Interviewer: A phenylalanine on a loop of the target, an ABM domain-containing protein, lies against the framework of a nanobody.

The target sequence is: MYYPLIAKWTILPGNEVKAATALTKLAQDVNEKEPGTLLYMVHVPNFDEKSLPTPPSGEVIFWEIYENQDAFFKHLNGPIFKEFVKTYGSLFLSDFSNPPQVFMITEVLTQIEGFSRKAF

The starting nanobody is: EVQLLESGGGLVQPGGSLRLSCAASGFTFDDDVMSWVRQAPGKGPEWVSAISYSGSYIDYADSVKGRFTISRDNSKNTLYLQMNSLRAEDTAVYYCAKVVIEFGLILMYRGQGTLVTVSS

The two are predicted to dock like this:
């Protein structure tokens, strides 16, 4: 059974370009090295469109689908994601009021129904 | 147990200089990245700079490029931030930080911070 999830991160103000560059490399490396990751899409809000509600500045949304839970844990504990977090993790919002902090929203999902006509 | 202790903050006039230090302990030397993050009164955190263990990766926020220099002394496990040409906008609590993955969690360690006040 596929293992779909949404993850949400927040880029600290003024670092949007640096963060986007790092996230682009991350997604490219995952595509090249991690065949158990079936979909790995990184998004920022499109502020030229009217969303409801207005998305927060600095929001990043990951849309991820893994072959199974084991493939997700291989990504999470793998060298690509670990190196990304070690190097660039400080660019993202964390809870400075309660260290050490766990940051990011991750929502593991159950797919009710769906399709894809085109590989993304 | 990761412990970080910032020092070297104080009151300076615009155009002045300060050198911040961060004593790190409680972790095994590894290929790590350390960073400075600051938080101005009433504002959210702002990323300032990061440096890898070898120094092969060094980066700065655009707001501090050319004025601040990050460095580290690995024999003393100490991180530094040399701040020159200080401005009122640099007034903040400065934290050194380290992001790790432990037990499947993404954690940000930081110290108590050191206050820098830039005022006429």
């Amino acid at each position: 059974m596929y293992y779909p999830l949404i993850a949400k991160w927040t880029i600290l103000p003024g670092n949007e370009v640096k963060a986007a560059t790092a996230l682009t490399k991350l997604a490219q490396d995952v595509n090249e090295k991690e065949p158990g990751t079936l979909l790995y899409m990184v998004h920022v809000p499109n502020f030229d469109e009217k969303s409801l509600p207005t998305p927060p500045s600095g929001e990043v949304i990951f849309w991820e689908i893994y072959e199974n839970q084991d493939a997700f844990f291989k990504h999470l504990n793998g060298p690509i994601f670990k190196e990304f977090v070690k190097t660039y993790g400080s660019l993202f919002l964390s809870d400075f009021s309660n260290p050490p902090q766990v940051f990011m929203i991750t929502e593991v999902l159950t797919q009710i129904e769906g399709f894809s006509r085109k590989a993304f | 147990e990761v412990q970080l202790l910032e020092s070297g903050g104080g009151l300076v006039q615009p155009g002045g200089s300060l050198r911040l230090s961060c004593a790190a302990s409680g972790f095994t030397f590894d290929d790590d990245v350390m960073s400075w993050v600051r938080q101005a009164p009433g504002k959210g955190p702002e990323w300032v700079s990061a440096i890898s263990y070898s120094g092969s990766y060094i980066d700065y926020a655009d707001s501090v490029k050319g004025r601040f220099t990050i460095s580290r002394d690995n024999s003393k496990n100490t991180l530094y931030l040399q701040m020159n040409s200080l401005r009122a906008e640099d007034t903040a609590v400065y934290y050194c930080a380290k992001v790790v993955i432990e037990f499947g969690l993404i954690l940000m360690y930081r110290g108590q911070g050191t206050l820098v006040t830039v005022s006429s």

How does the rest of the interface fit around it?

Designer: That residue is target F96, numbering sequentially along each chain rather than by an antibody scheme. The nanobody's CDR1 and CDR2 face a helical stretch around target K86 and T87, while CDR3 lies between that stretch and the strand carrying target V102. Every structure and binding effect here is a computed estimate, presumably reasonable, but not a measurement.

Interviewer: In CDR1, D31 makes a salt bridge and a backbone hydrogen bond with target K86, near the like-charged E83. Is D31G predicted to be stronger, weaker or unchanged?

Designer: Weaker. Glycine only grazes K86, and binder I101 loses contact with target F81. The salt bridge probably outweighs any repulsion from E83.

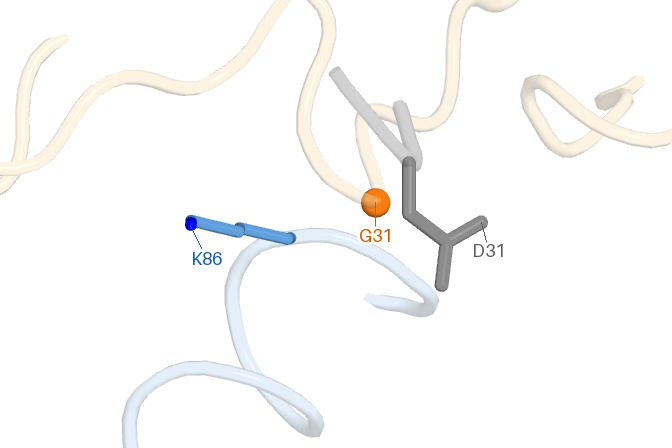
D31G beside target K86, with the old side chain gray, the new one orange and target residues blue. Throughout, dashed lines are the polar contacts of just the one model drawn; the discussion ignores those that don't recur across predictions.

Interviewer: G104 in CDR3 just brushes target L76. Where does G104M stand relative to the parent sequence, the best design so far?

Designer: Ahead in predicted binding. Methionine rests against target F73 and L76, plausibly covering a hydrophobic surface that glycine leaves open. G104M joins the parent sequence.

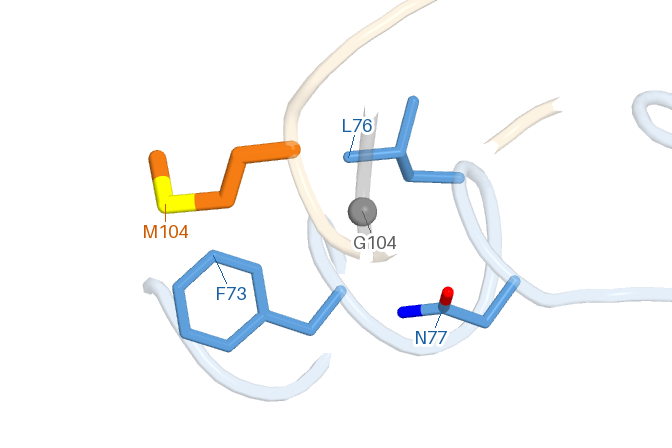
G104M with target F73, L76 and N77.

Interviewer: V33 in CDR1 sits against target K86 and T87. What is the expected binding consequence of V33D?

Designer: Decline, and a large one. The mutant cannot be placed reliably on the target, so its contacts are unknown. Despite the nearby lysine, burying a carboxylate where valine sits probably costs too much in lost hydration.

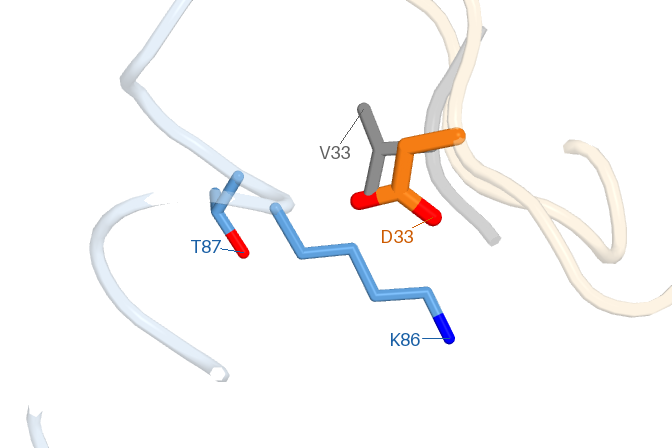
V33D with target K86 and T87.

Interviewer: Y57 in CDR2 lies against target T87 and Y88. Does Y57I strengthen modelled binding, weaken it or leave it alone?

Designer: It weakens it. Isoleucine hardly reaches T87 and loses Y88, suggesting that a short, branched side chain cannot replace the ring. CDR3 also shifts: I106 trades target F103 for packing and a backbone hydrogen bond with V102, while binder M108 loses its backbone bond to target Q101.

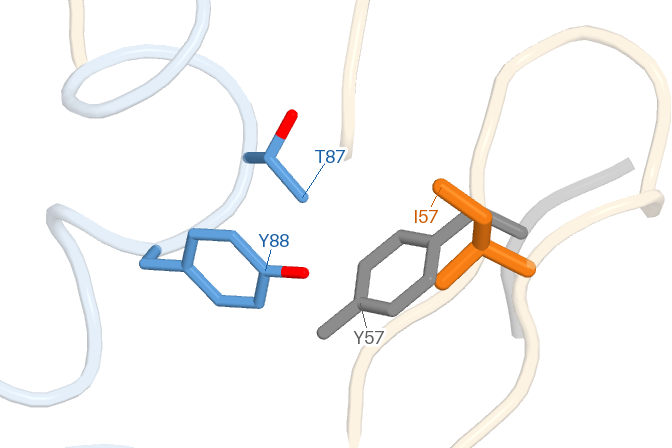
Y57I with target T87 and Y88.

Interviewer: D59 in CDR2 leans on target K18 and forms a salt bridge with it. How does D59Y compare with the parent sequence?

Designer: It is predicted to fall far behind, with no dependable binding arrangement. Tyrosine removes the charge that complements K18 and adds bulk, and either could be responsible.

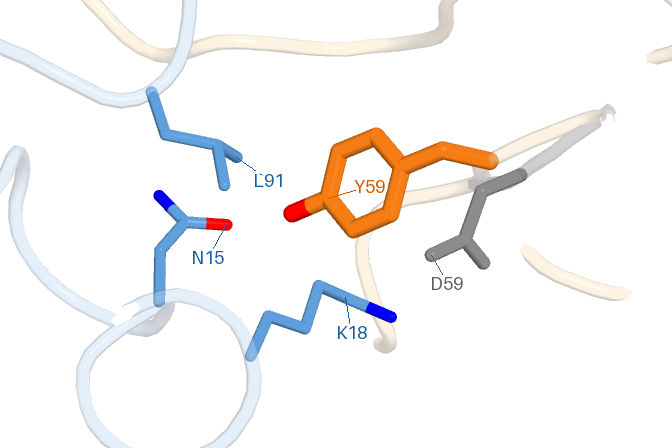
D59Y laid onto the parent sequence's pose, with target N15, K18 and L91.

Interviewer: Y57F removes the hydroxyl from the binder ring touching target T87 and Y88. What is the predicted effect?

Designer: Decline. Phenylalanine still touches both, though binder D31 loses its salt bridge to target K86. The hydroxyl may help position this region, but the local contacts do not show how.

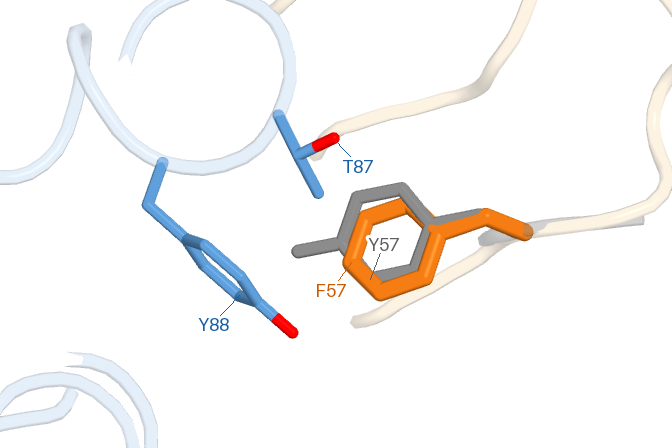
Y57F with target T87 and Y88.

Interviewer: V33T keeps the branched shape of the binder valine against target K86 and T87. Is the prediction stronger, weaker or no change?

Designer: Weaker. Threonine keeps T87 but loses K86. In CDR3, I106 gains a backbone hydrogen bond to target V102 and leaves F103, while binder L107 loses V102. As with aspartate, polarity seems to suit this spot poorly, perhaps because valine meets the hydrocarbon parts of its neighbours.

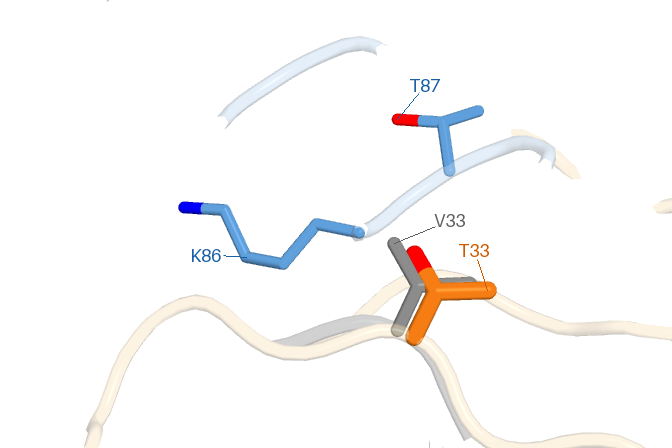
V33T with target K86 and T87.

Interviewer: D31I puts a hydrophobic side chain in place of the binder aspartate paired with target K86. Where does that mutant stand?

Designer: Far behind the parent sequence in computed binding, and no trustworthy pose emerges. Both glycine and isoleucine forfeit the salt bridge, and isoleucine's bulk may add a further penalty.

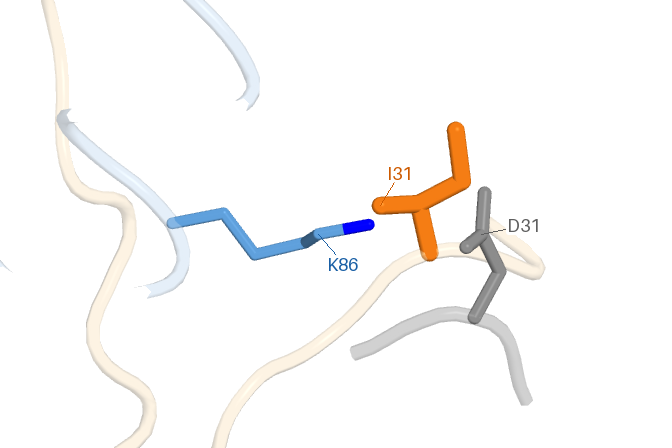
D31I laid onto the parent sequence's pose, with target K86.

Interviewer: Y57W enlarges the binder ring that rests on target T87 and Y88. Which word describes the expected change in binding?

Designer: Decline. Tryptophan retains both neighbours, so the contacts leave this unexplained. With isoleucine and phenylalanine also behind, tyrosine's particular combination of size and polar tip seems preferred.

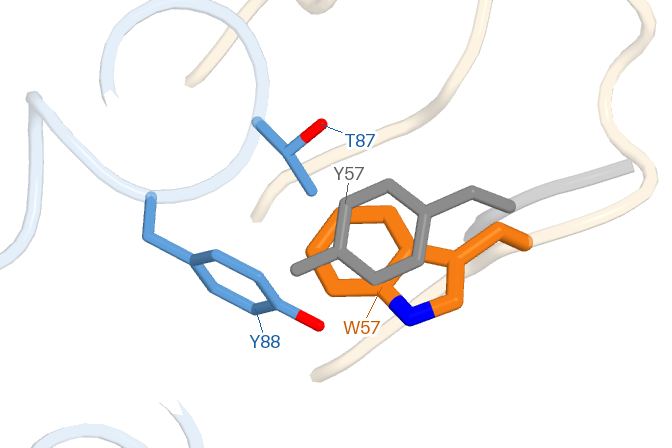
Y57W with target T87 and Y88.

Interviewer: I101 in CDR3 contacts target F81, K82 and V85. Does I101V make a stronger binder, a weaker one or no difference?

Designer: A stronger one, by prediction. Valine reaches the same residues with one carbon less. Further along CDR3, I106 exchanges target F103 for packing and a backbone hydrogen bond with V102. Binder L107 releases V102, and binder M108 moves its backbone bond from target Q101 to P100. The smaller side chain may let the loop settle better along the strand, although the V102 bond also appears in weaker mutants and cannot be the whole explanation. The parent sequence now carries I101V and G104M.

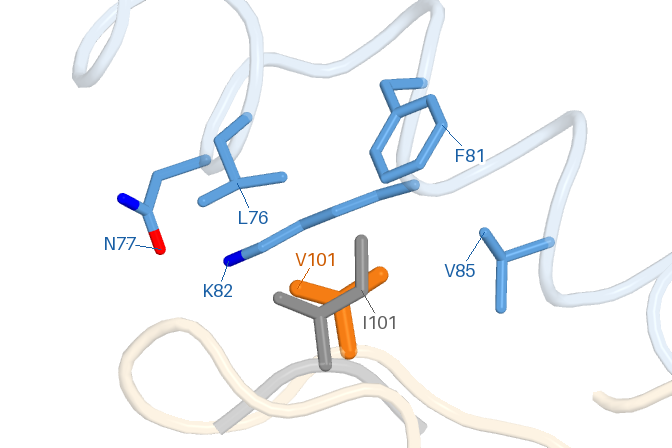
I101V with target L76, N77, F81, K82 and V85.

Interviewer: V99 in CDR3 nestles against target V85, G89 and S90. Where does V99I place against this parent sequence?

Designer: Far behind in predicted binding. Isoleucine keeps V85 and G89 but loses S90. Binder V101 loses target F81, and binder M108 loses its backbone bond to target P100, although binder Y109 now touches that proline. Glycine lets a partner approach a helix closely, so there may be no room for an extra carbon beside G89.

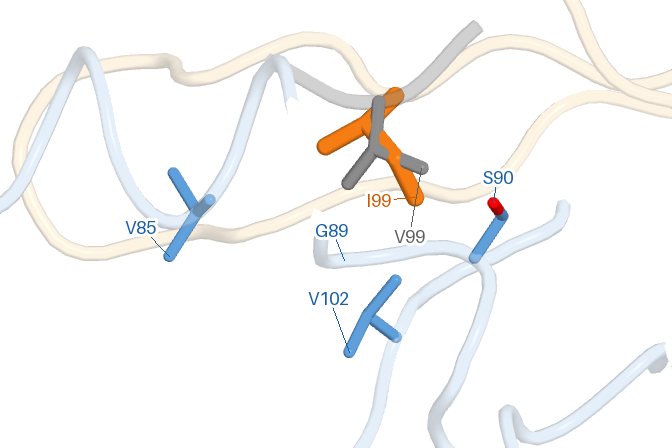
V99I with target V85, G89, S90 and V102.

Interviewer: Binder M104 covers target F73 and L76. What is the modelled effect of M104Y?

Designer: None. It comes out about level, and methionine stays. Tyrosine only skims L76 and the target's own M104, while framework Y95 gains contact with target F96. That gain might compensate, or loose coverage by a large side chain may suffice. The contacts do not settle it.

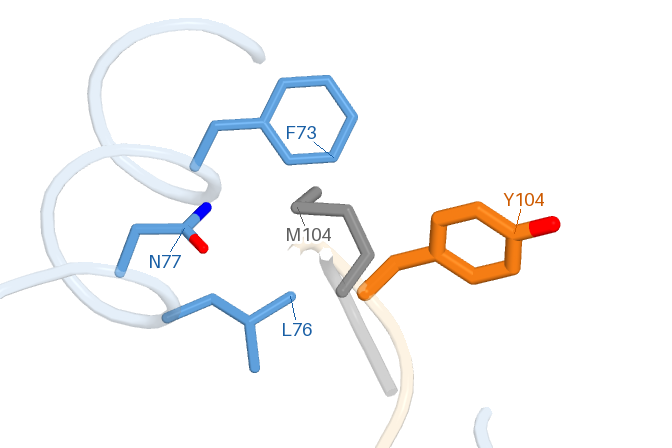
M104Y with target F73, L76 and N77.

Interviewer: D32 in CDR1 makes only glancing contact with target K86. How would you sort D32N: stronger, weaker or unchanged?

Designer: Much weaker, in the prediction. Asparagine has no consistent target contact, and binder D31 loses its salt bridge to K86. Binder I106 loses its packing and backbone bond with target V102, though binder V101 gains target L76. D32 may support the loop's shape or add to the negative charge facing K86, so little direct contact need not mean little importance.

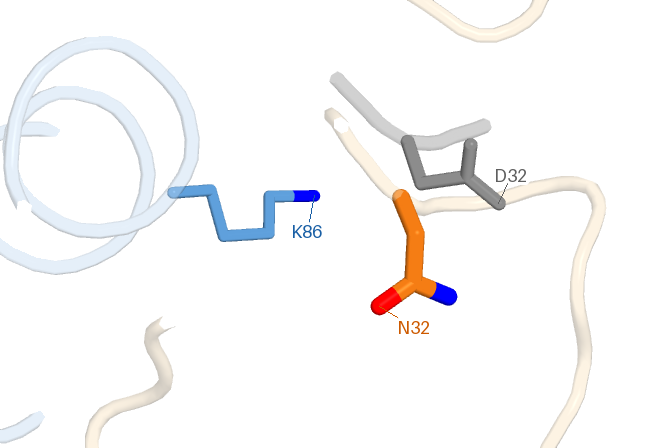
D32N with target K86.

Interviewer: I106 in CDR3 sits among target W9, F81, V85, V102 and M104, with a backbone hydrogen bond to V102. Is I106M ahead of the parent sequence, behind or level?

Designer: It is predicted to be behind. Methionine keeps the hydrogen bond and the other neighbours but loses F81. A flexible, unbranched chain probably fills this hydrophobic pocket less snugly.

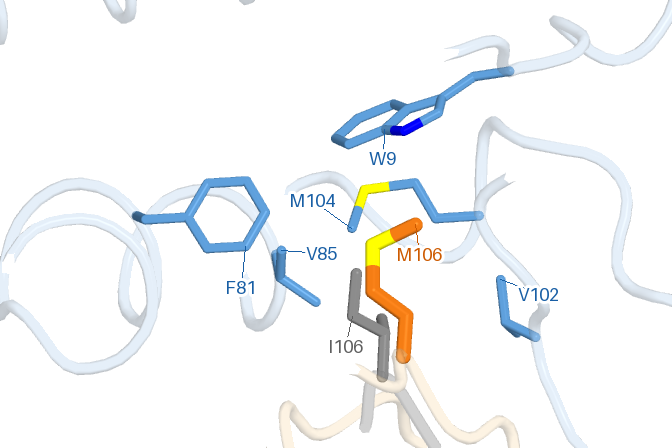
I106M with target W9, F81, V85, V102 and M104.

Interviewer: I106T replaces that same binder isoleucine, in the same pocket, with another branched residue. What is the expected binding consequence?

Designer: Decline, a steep one. Threonine touches only target V85, and the backbone bond is gone. It is probably too small and polar. Together with methionine, it suggests that the pocket selects for both shape and hydrophobicity.

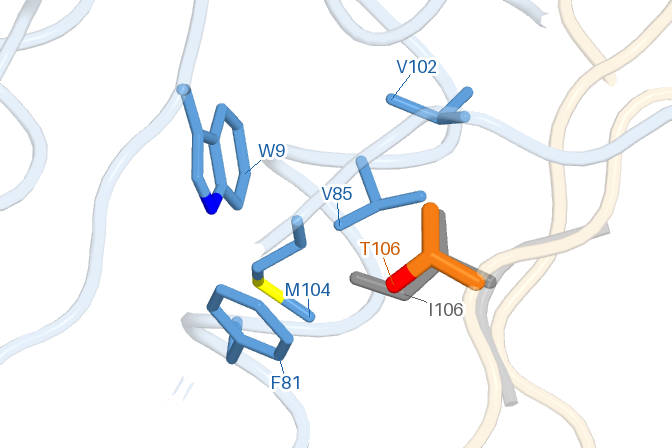
I106T with target W9, F81, V85, V102 and M104.

Interviewer: S35 in CDR1 hydrogen-bonds to target S90. Is S35K computed to bind more strongly, more weakly or the same?

Designer: Far more weakly, with no reliable placement on the target. A long, charged lysine probably cannot fit where two small serines meet.

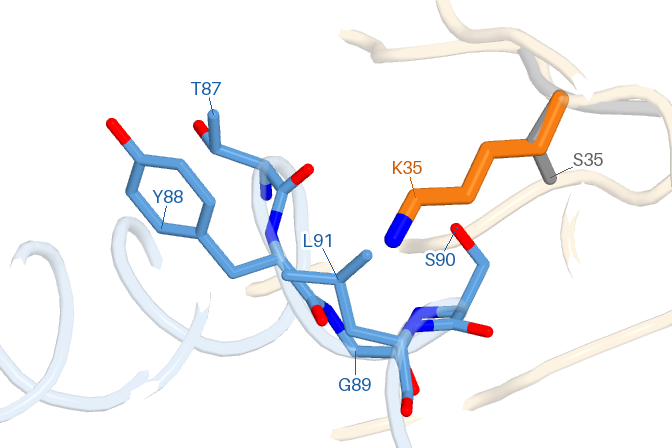
S35K laid onto the parent sequence's pose, with target T87, Y88, G89, S90 and L91.

Interviewer: Which design comes out best overall?

Designer: The one carrying I101V and G104M. It is predicted to bind far better than the starting nanobody, and its interface is modelled with confidence.

Its sequence is: EVQLLESGGGLVQPGGSLRLSCAASGFTFDDDVMSWVRQAPGKGPEWVSAISYSGSYIDYADSVKGRFTISRDNSKNTLYLQMNSLRAEDTAVYYCAKVVVEFMLILMYRGQGTLVTVSS

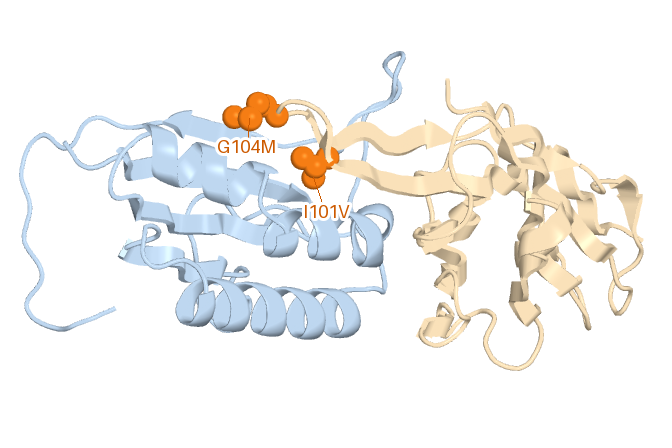
The whole final complex, with the target pale blue, the binder pale orange and the side chains from I101V and G104M as orange spheres.

Interviewer: What does this target want from a binder?

Designer: The predictions favor carefully sized hydrophobic side chains in CDR3: valine at 99 against target V85, G89 and S90, valine at 101 against F81, K82 and V85, and isoleucine at 106 in the pocket between helix and strands. Binder position 104, near target F73 and L76, does better with a large side chain than with glycine, and methionine and tyrosine serve about equally.

Around that core, they favor aspartates at binder positions 31 and 32 near target K86, and at 59 opposite target K18. They also favor binder V33 against target K86 and T87, the small binder S35 bonded to target S90, and binder Y57 over target T87 and Y88. Framework P45 and R110 meet target F96, and framework W47 meets target S90 and its neighbours, though no mutation tests those positions.

The predictions argue against removing those negative charges, putting polar groups at binder positions 33 or 106, adding bulk at 35 or 99, and assuming that a similar residue can stand in for Y57 or I106.